# Improving a minibinder against a TetR/AcrR family regulator

The target is a TetR/AcrR family transcriptional regulator from Actinomycetes, possibly a single domain of it. The binder is an 87-residue minibinder.

Target sequence: MLVERAATMLAAREPVSLRSLVAGTGVSTMAVYTHFDGMAGLWAEVRREGFLRLGDRLAQVPSTDDPVHDLAALGAAYQRSAAEHPDLYRAMFDAAHDLVDPAVASRSFDLLVDAAARAREAGRFAPDTDPLGVATRFWASGHGLAMLGLTGVLPAEVVQDQARQVSVAFCVHAGDDRERAERSVSAGWPVGPTAGPGGRS

Starting binder sequence: SSREFRKLRDLVEELSEKLEELIDSIPFKDPEIKERFLSDFRRISRLFSELMRSVRPDRPPTDDEFDEIYFILGEYYYLAALLLYLR

Every structure here is a model, and every effect on binding is a computed estimate rather than a laboratory result.

The binder meets the target mainly through its helix 3. In the starting model, binder Asp63 forms a salt bridge with target Arg178, and binder Glu75 forms one with target Arg137. Between them lies a greasier stretch. Binder Phe71 rests on target Phe170 and His173, while binder Tyr77 sits among target Ser141, Leu145, Leu148 and Val166 and hydrogen-bonds to Gln162. Binder Tyr70 lies against target Gln165, Tyr78 against Ala140, Ala81 against His143, and Tyr85 against Phe93. The site therefore offers positive charge, polar glutamines and hydrophobic patches close together.

Each mutant below is compared with the parent, meaning the best design so far. Before reading on from each heading, try to guess the result.

## E75N and A80I

Carrying E75N and A80I, the mutant is predicted to attach to the target more firmly, and it becomes the parent. Both positions are in helix 3. Glu75 has a salt bridge with target Arg137; Asn75 gives up the charge but keeps a hydrogen bond to the same arginine. Ala80 has no steady contact, whereas Ile80 packs against target Leu148. The added hydrophobic contact probably outweighs the lost charge pair, though the two changes are not tested apart.

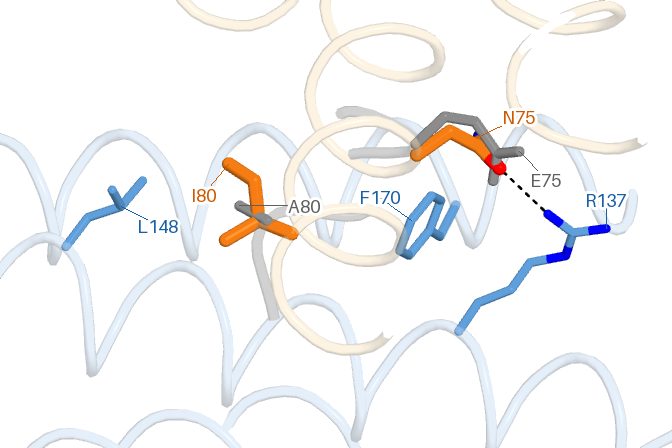
Close-up of E75N and A80I, with the old side chains in gray, the new ones in orange, and target residues Arg137, Leu148 and Phe170 in blue. In every panel, a dashed line is a polar contact in that particular model; some don't hold up in repeat predictions, and the text doesn't count them.

## P27D, D64E, Y70N and L84Y

If P27D, D64E, Y70N and L84Y are introduced together, binding to the target is predicted to improve, so all four are carried forward. Residue 27, in a loop, has no steady contact before or after. In helix 3, Glu64 now grazes target Arg178, and Tyr84 packs against target Met147, which Leu84 does not reach. Tyr70 only packs on target Gln165; Asn70 still does, and adds hydrogen bonds to Gln162 and Gln165. Helix 1 also gains contacts, Leu11 with Gln162 and Leu15 with Leu148. A polar amide plausibly suits the two glutamines better than a ring, but the gain belongs to the set.

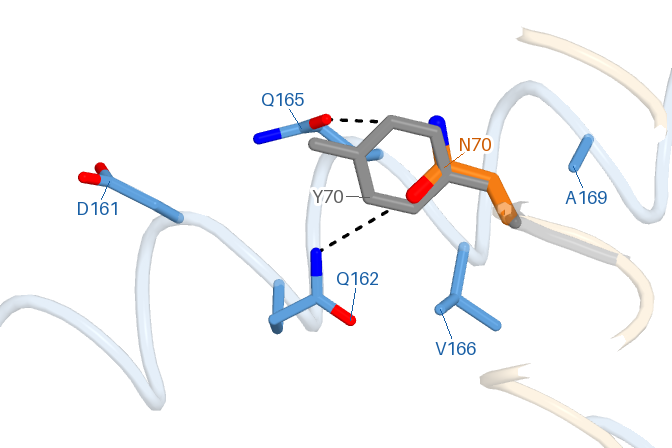
Close-up of Y70N with target residues Asp161, Gln162, Gln165, Val166 and Ala169.

## L8F, Y77F, Y84P and L86I

Once the mutant with L8F, Y77F, Y84P and L86I is considered, binding is expected to decrease greatly relative to the parent, which stays in place. In the parent, Leu8 of helix 1 grazes target Gln162 and Gln165, Leu86 touches nothing steadily, and Tyr84 packs on Met147. Tyr77 fills the pocket around Leu145 and Leu148 and hydrogen-bonds to Gln162, a bond Phe77 has no hydroxyl to make. The mutant's placement on the target is too uncertain for its new contacts to be read. Proline tends to disrupt helices, so Y84P may do much of the harm, but four changes arrive at once.

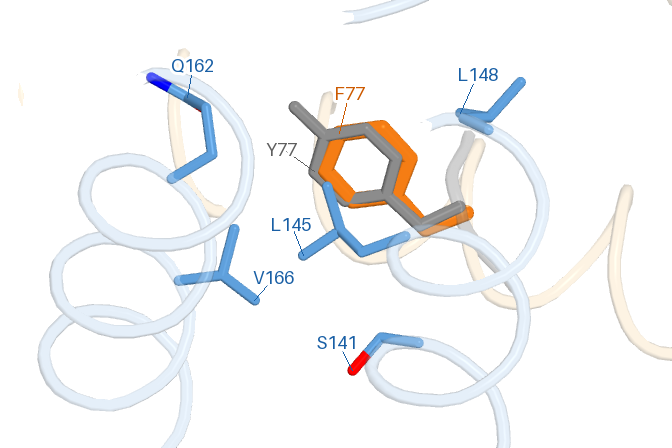
Close-up of Y77F with target residues Ser141, Leu145, Leu148, Gln162 and Val166.

## D27P and N70Y

I'd call D27P with N70Y a predicted loser for binding the target, by a clear margin, and the parent is kept. Both changes restore starting residues. Position 27 still makes no steady contact. Tyr70 continues to pack on target Gln165 but loses the hydrogen bonds that Asn70 makes to Gln162 and Gln165. Those lost polar contacts are the likeliest reason, although D27P could contribute in a way the contacts don't show.

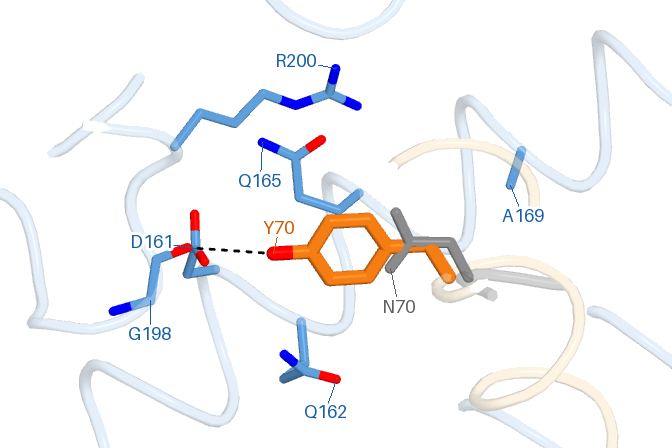
Close-up of N70Y with target residues Asp161, Gln162, Gln165, Ala169, Gly198 and Arg200.

## N70Y and I80A

Computed for N70Y with I80A: much weaker binding to the target. The parent is unchanged. Tyr70 again packs on target Gln165 without the hydrogen bonds of Asn70, and Ala80 no longer reaches target Leu148. Leu15 in helix 1 lets go of Leu148 too, while Phe66 gains a contact with target Arg200. Alanine is probably too short to replace isoleucine beside Leu148, so this mutant appears to lose both polar and greasy contacts.

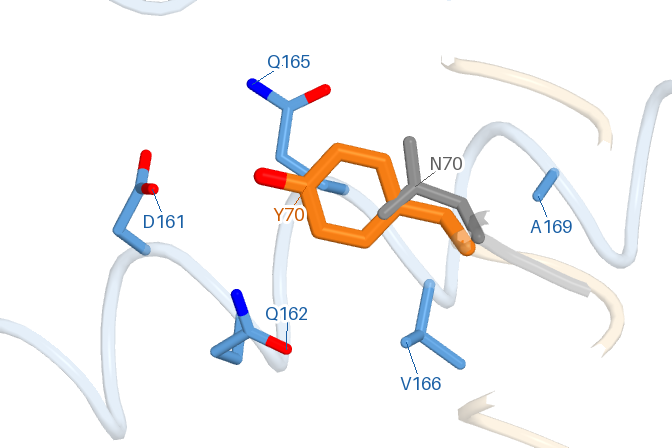
Close-up of N70Y with target residues Asp161, Gln162, Gln165, Val166 and Ala169.

## E64Q and F71Q

Per the model, E64Q with F71Q probably lowers affinity for the target by a large amount, and neither change is kept. Gln64 loses the light touch that Glu64 has with target Arg178. Phe71 packs on target Phe170 and His173; Gln71 packs on Ala169 and His173 and hydrogen-bonds to His173, but leaves Phe170. Asn70 also loses its hydrogen bond to Gln162. A polar chain is likely a poor substitute for an aromatic ring beside Phe170, even with a new hydrogen bond.

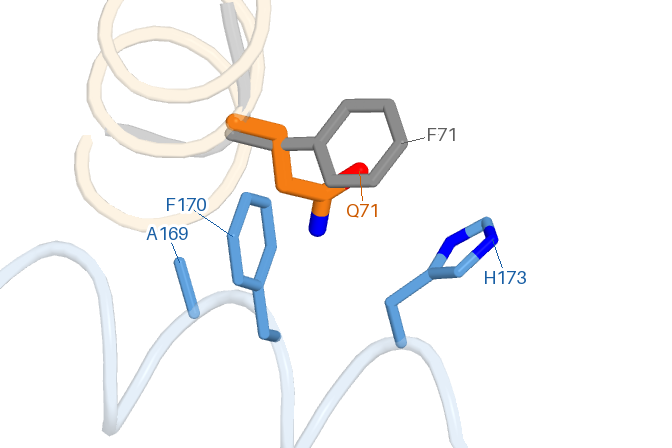
Close-up of F71Q with target residues Ala169, Phe170 and His173.

## L73T and L86S

Carrying L73T and L86S, the mutant is predicted to attach to the target far less firmly, and the parent stands. The direct contacts hardly explain this. Residue 73 skims target Gln162 as either leucine or threonine, and residue 86 has no steady contact in either form. Elsewhere, Leu15 loses Leu148 and Asn70 loses its hydrogen bond to Gln162. Both changes swap a greasy side chain for a small polar one, which may weaken the binder's own packing.

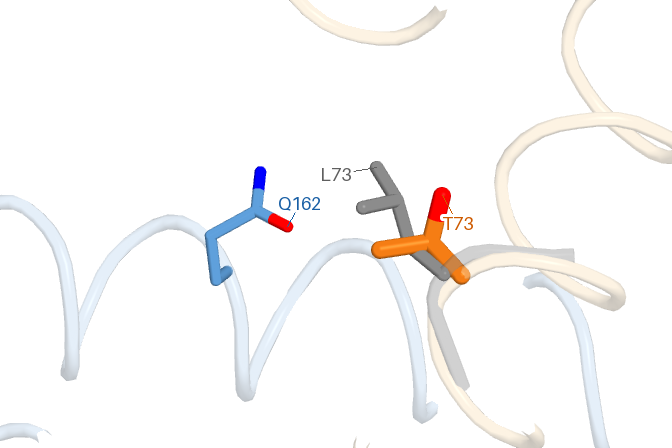
Close-up of L73T with target residue Gln162.

## L11K and Y85E

If L11K and Y85E are introduced into the binder, binding to the target is predicted to weaken severely, so the parent remains. In helix 1, Lys11 still packs on target Gln162, as Leu11 does. In helix 3, Tyr85 packs on target Phe93 and His143, while Glu85 keeps only a hydrogen bond to His143. A charged chain probably fits poorly where an aromatic ring had met Phe93, though L11K may share the blame.

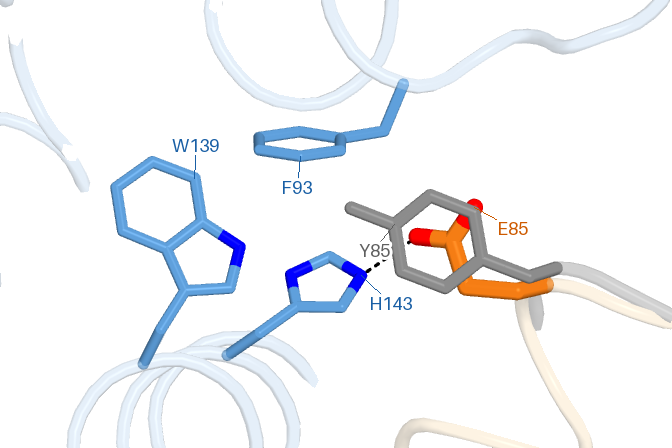
Close-up of Y85E with target residues Phe93, Trp139 and His143.

## K18T, F71Y, L73F and Y78F

Once the mutant with K18T, F71Y, L73F and Y78F is considered, binding is expected to decrease greatly relative to the parent, which is retained. In the parent, Lys18 of helix 1 brushes target Val153, Phe71 packs on Phe170 and His173, Leu73 skims Gln162, and Tyr78 lies on Ala140. No trustworthy arrangement emerges for the mutant, so these contacts have no reliable counterparts. F71Y and Y78F each add or remove just a hydroxyl, which makes the larger ring of L73F or the lost charge of K18T more plausible culprits, but nothing here separates them.

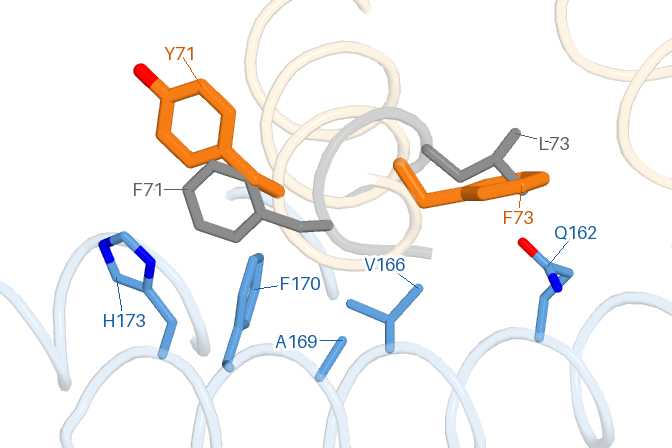
Close-up of F71Y and L73F, laid onto the earlier design's pose, with target residues Gln162, Val166, Ala169, Phe170 and His173.

## D63T, N70D, L73F and R87M

I'd call D63T, N70D, L73F and R87M together a heavy predicted loser for binding the target, and the parent carries on. Asp63 packs on target Arg178 and forms a salt bridge with it; threonine has no charge to offer in return. Asn70 has its hydrogen bonds to Gln162 and Gln165, Leu73 grazes Gln162, and Arg87, near the end of the chain, has no steady contact. The mutant's pose is unclear. Losing the charge opposite Arg178 is a reasonable suspect, not an isolated cause.

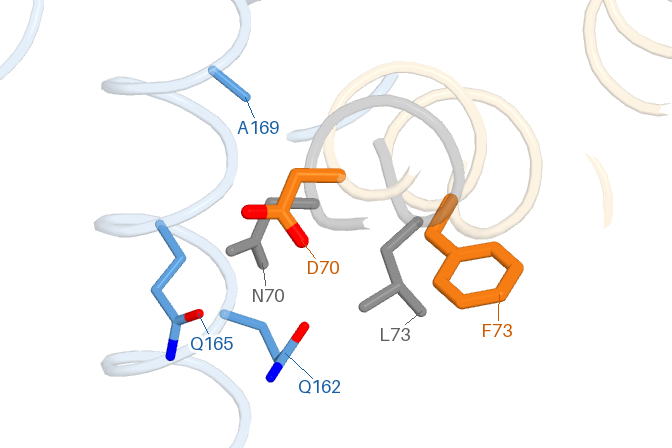
Close-up of N70D and L73F with target residues Gln162, Gln165 and Ala169.

## N70T, G74Y, N75I and Y77W

Computed for N70T, G74Y, N75I and Y77W: far weaker binding to the target, with the parent unchanged. Asn70 and Tyr77 both hydrogen-bond to target Gln162 in the parent, and Tyr77 also packs into the pocket around Leu145 and Leu148. Gly74 passes close to Ser141, Val166 and Phe170, and Asn75 lightly touches Phe170. The model cannot place the mutant with confidence. Tyrosine is far bulkier than glycine, so G74Y may crowd the interface, but the other three changes could matter as well.

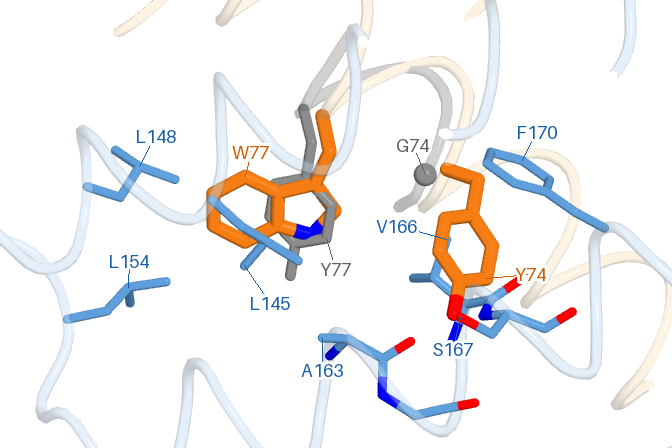
Close-up of Y77W and G74Y, laid onto the earlier design's pose, with target residues Leu145, Leu148, Leu154, Ala163, Arg164, Val166, Ser167 and Phe170.

## L11M and N70D

Per the model, L11M with N70D probably lowers affinity for the target by a wide margin, and the parent is kept. Met11 packs on target Gln162 just as Leu11 does. Asp70 gives up its contacts with Gln162 and Gln165 for a salt bridge with target Arg200. Phe66 also gains Arg200, and Tyr85 gains Leu99. The new contacts evidently don't compensate in the model; perhaps the amide's match to the glutamines is worth more than the new charge pair.

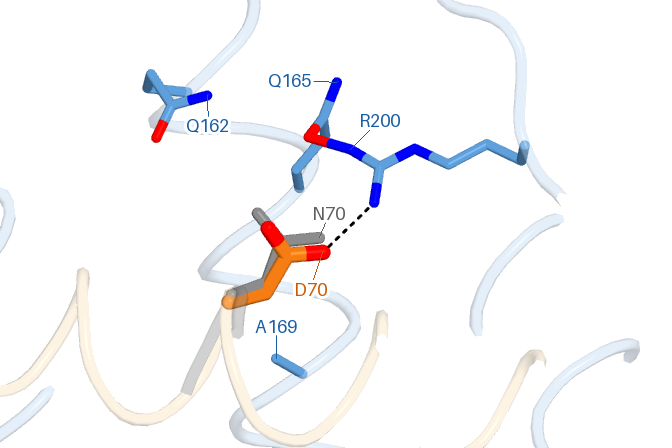
Close-up of N70D with target residues Gln162, Gln165, Ala169 and Arg200.

## N70L and A81L

Carrying N70L and A81L, the mutant is predicted to attach to the target much less firmly, so the parent stays. Asn70 hydrogen-bonds to target Gln162 and Gln165, and Ala81 packs on target Ala140 and His143. What replaces these contacts is unknown, because the mutant has no dependable pose. Leucine cannot hydrogen-bond through its side chain, which likely hurts at position 70, while the extra bulk at position 81 may also count.

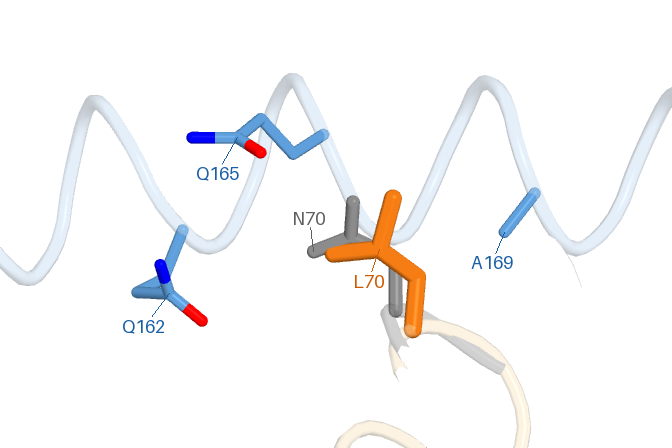
Close-up of N70L with target residues Gln162, Gln165 and Ala169.

## F71Y and A81G

If F71Y and A81G are introduced into the binder, binding to the target is predicted to improve greatly, and the pair is carried forward. Tyr71 keeps the packing of Phe71 on target Phe170 and His173 and adds a hydrogen bond to His173. Gly81 only skims Ala140, His143 and Gly144. Around them, Lys18 gains Leu148 and Val153, and Tyr78 gains Thr136, while Leu15 loses Leu148 and Asn70 loses its hydrogen bond to Gln162. A ring that also carries a hydroxyl seems well suited to this spot, but the share owed to A81G is unknown.

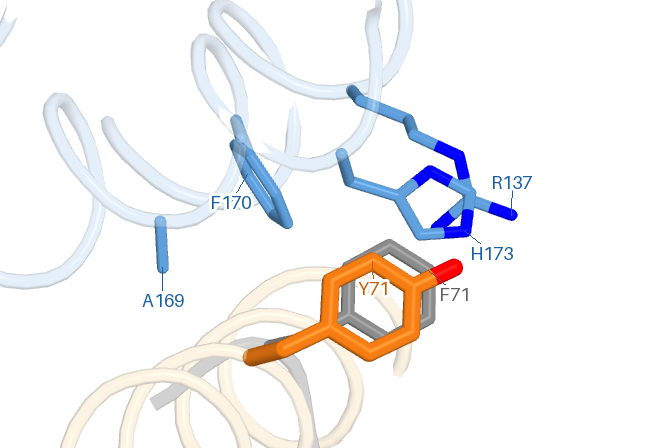
Close-up of F71Y with target residues Arg137, Ala169, Phe170 and His173.

## G74V and Y84M

Once the mutant with G74V and Y84M is considered, binding is expected to decrease greatly relative to the parent, which remains. Gly74 runs close to target Ser141, Val166 and Phe170, and Tyr84 packs on target Met147. The mutant's position on the target can't be settled, so its contacts stay unknown. Valine adds bulk where glycine has none, which may push the helix away, though the loss of the tyrosine ring is not ruled out.

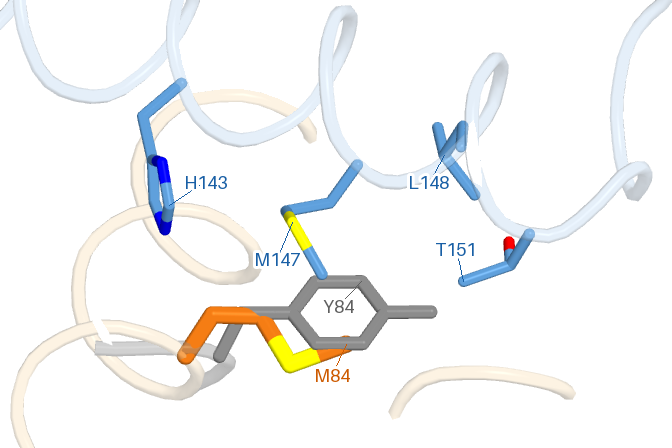
Close-up of Y84M with target residues His143, Met147, Leu148 and Thr151.

## L8D and E64D

I'd call L8D with E64D neutral for binding the target, as far as the prediction goes, and the parent is not replaced. Asp8 skims target Gln162 and Gln165, where Leu8 touches only Gln162. Glu64 has a salt bridge with target Arg178 in this parent, and the shorter Asp64 loses steady contact. Lys18 also lets go of Val153. Binder Asp63 still supplies negative charge near Arg178, which may soften the loss.

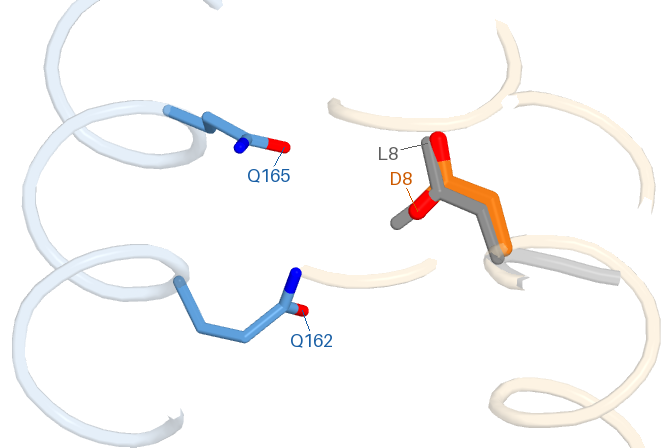
Close-up of L8D with target residues Gln162 and Gln165.

## The best design

The best design overall is the mutant that adds F71Y and A81G to the earlier gains. It is predicted to bind far better than the start, and its modelled interface is a confident one.

Final binder sequence: SSREFRKLRDLVEELSEKLEELIDSIDFKDPEIKERFLSDFRRISRLFSELMRSVRPDRPPTDEEFDEINYILGNYYYLIGLLYYLR

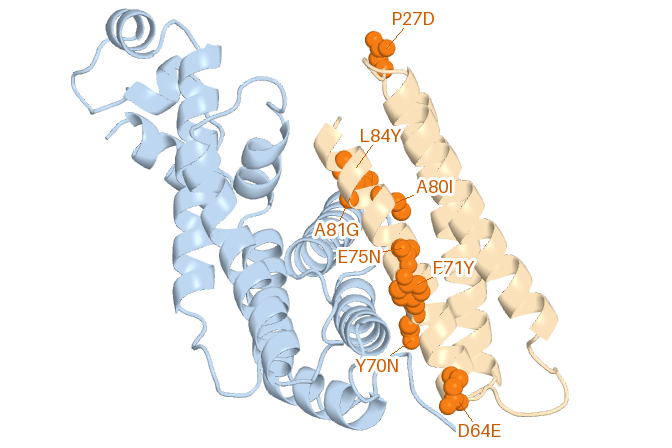
The whole final complex, with the target in pale blue, the binder in pale orange, and the side chains that differ from the start as orange spheres.

## What this target wants from a binder

The predictions favor a helix 3 that alternates acidic, aromatic and small residues. At its start, acidic side chains suit target Arg178 and Arg200: Asp63 and Asp67 bridge both in the final model. Glu64 also bridges Arg178, but shortening it to aspartate, alongside L8D, costs nothing noticeable.

Position 70 favors asparagine beside target Gln162 and Gln165. Tyrosine, aspartate, threonine and leucine all appear in weaker mutants, always with other changes. Its hydrogen bonds are not the whole story, since the final model keeps only its packing on Gln165.

Position 71 favors an aromatic ring against Phe170 and His173, with tyrosine adding a hydrogen bond. F71Y succeeds beside A81G but also appears in a failing set, so its company matters. Tyr77 is best left alone: phenylalanine and tryptophan both occur in failing sets. Tyr84 and Tyr85 likewise look worth keeping, against Met147 and Phe93.

Ile80 gives Leu148 a greasy partner, and Asn75 satisfies Arg137 without a charge. Small residues look safest at 74 and 81, where every bulkier replacement tried falls in a failing set. Leu73 deserves caution as well, because both replacements sit in failing sets although it hardly touches the target.

The things to avoid, then, are bulk at the glycines, proline within helix 3, and polar or charged chains in place of the aromatic contacts. Most changes were tested in company, so these are leads to test singly, not settled rules.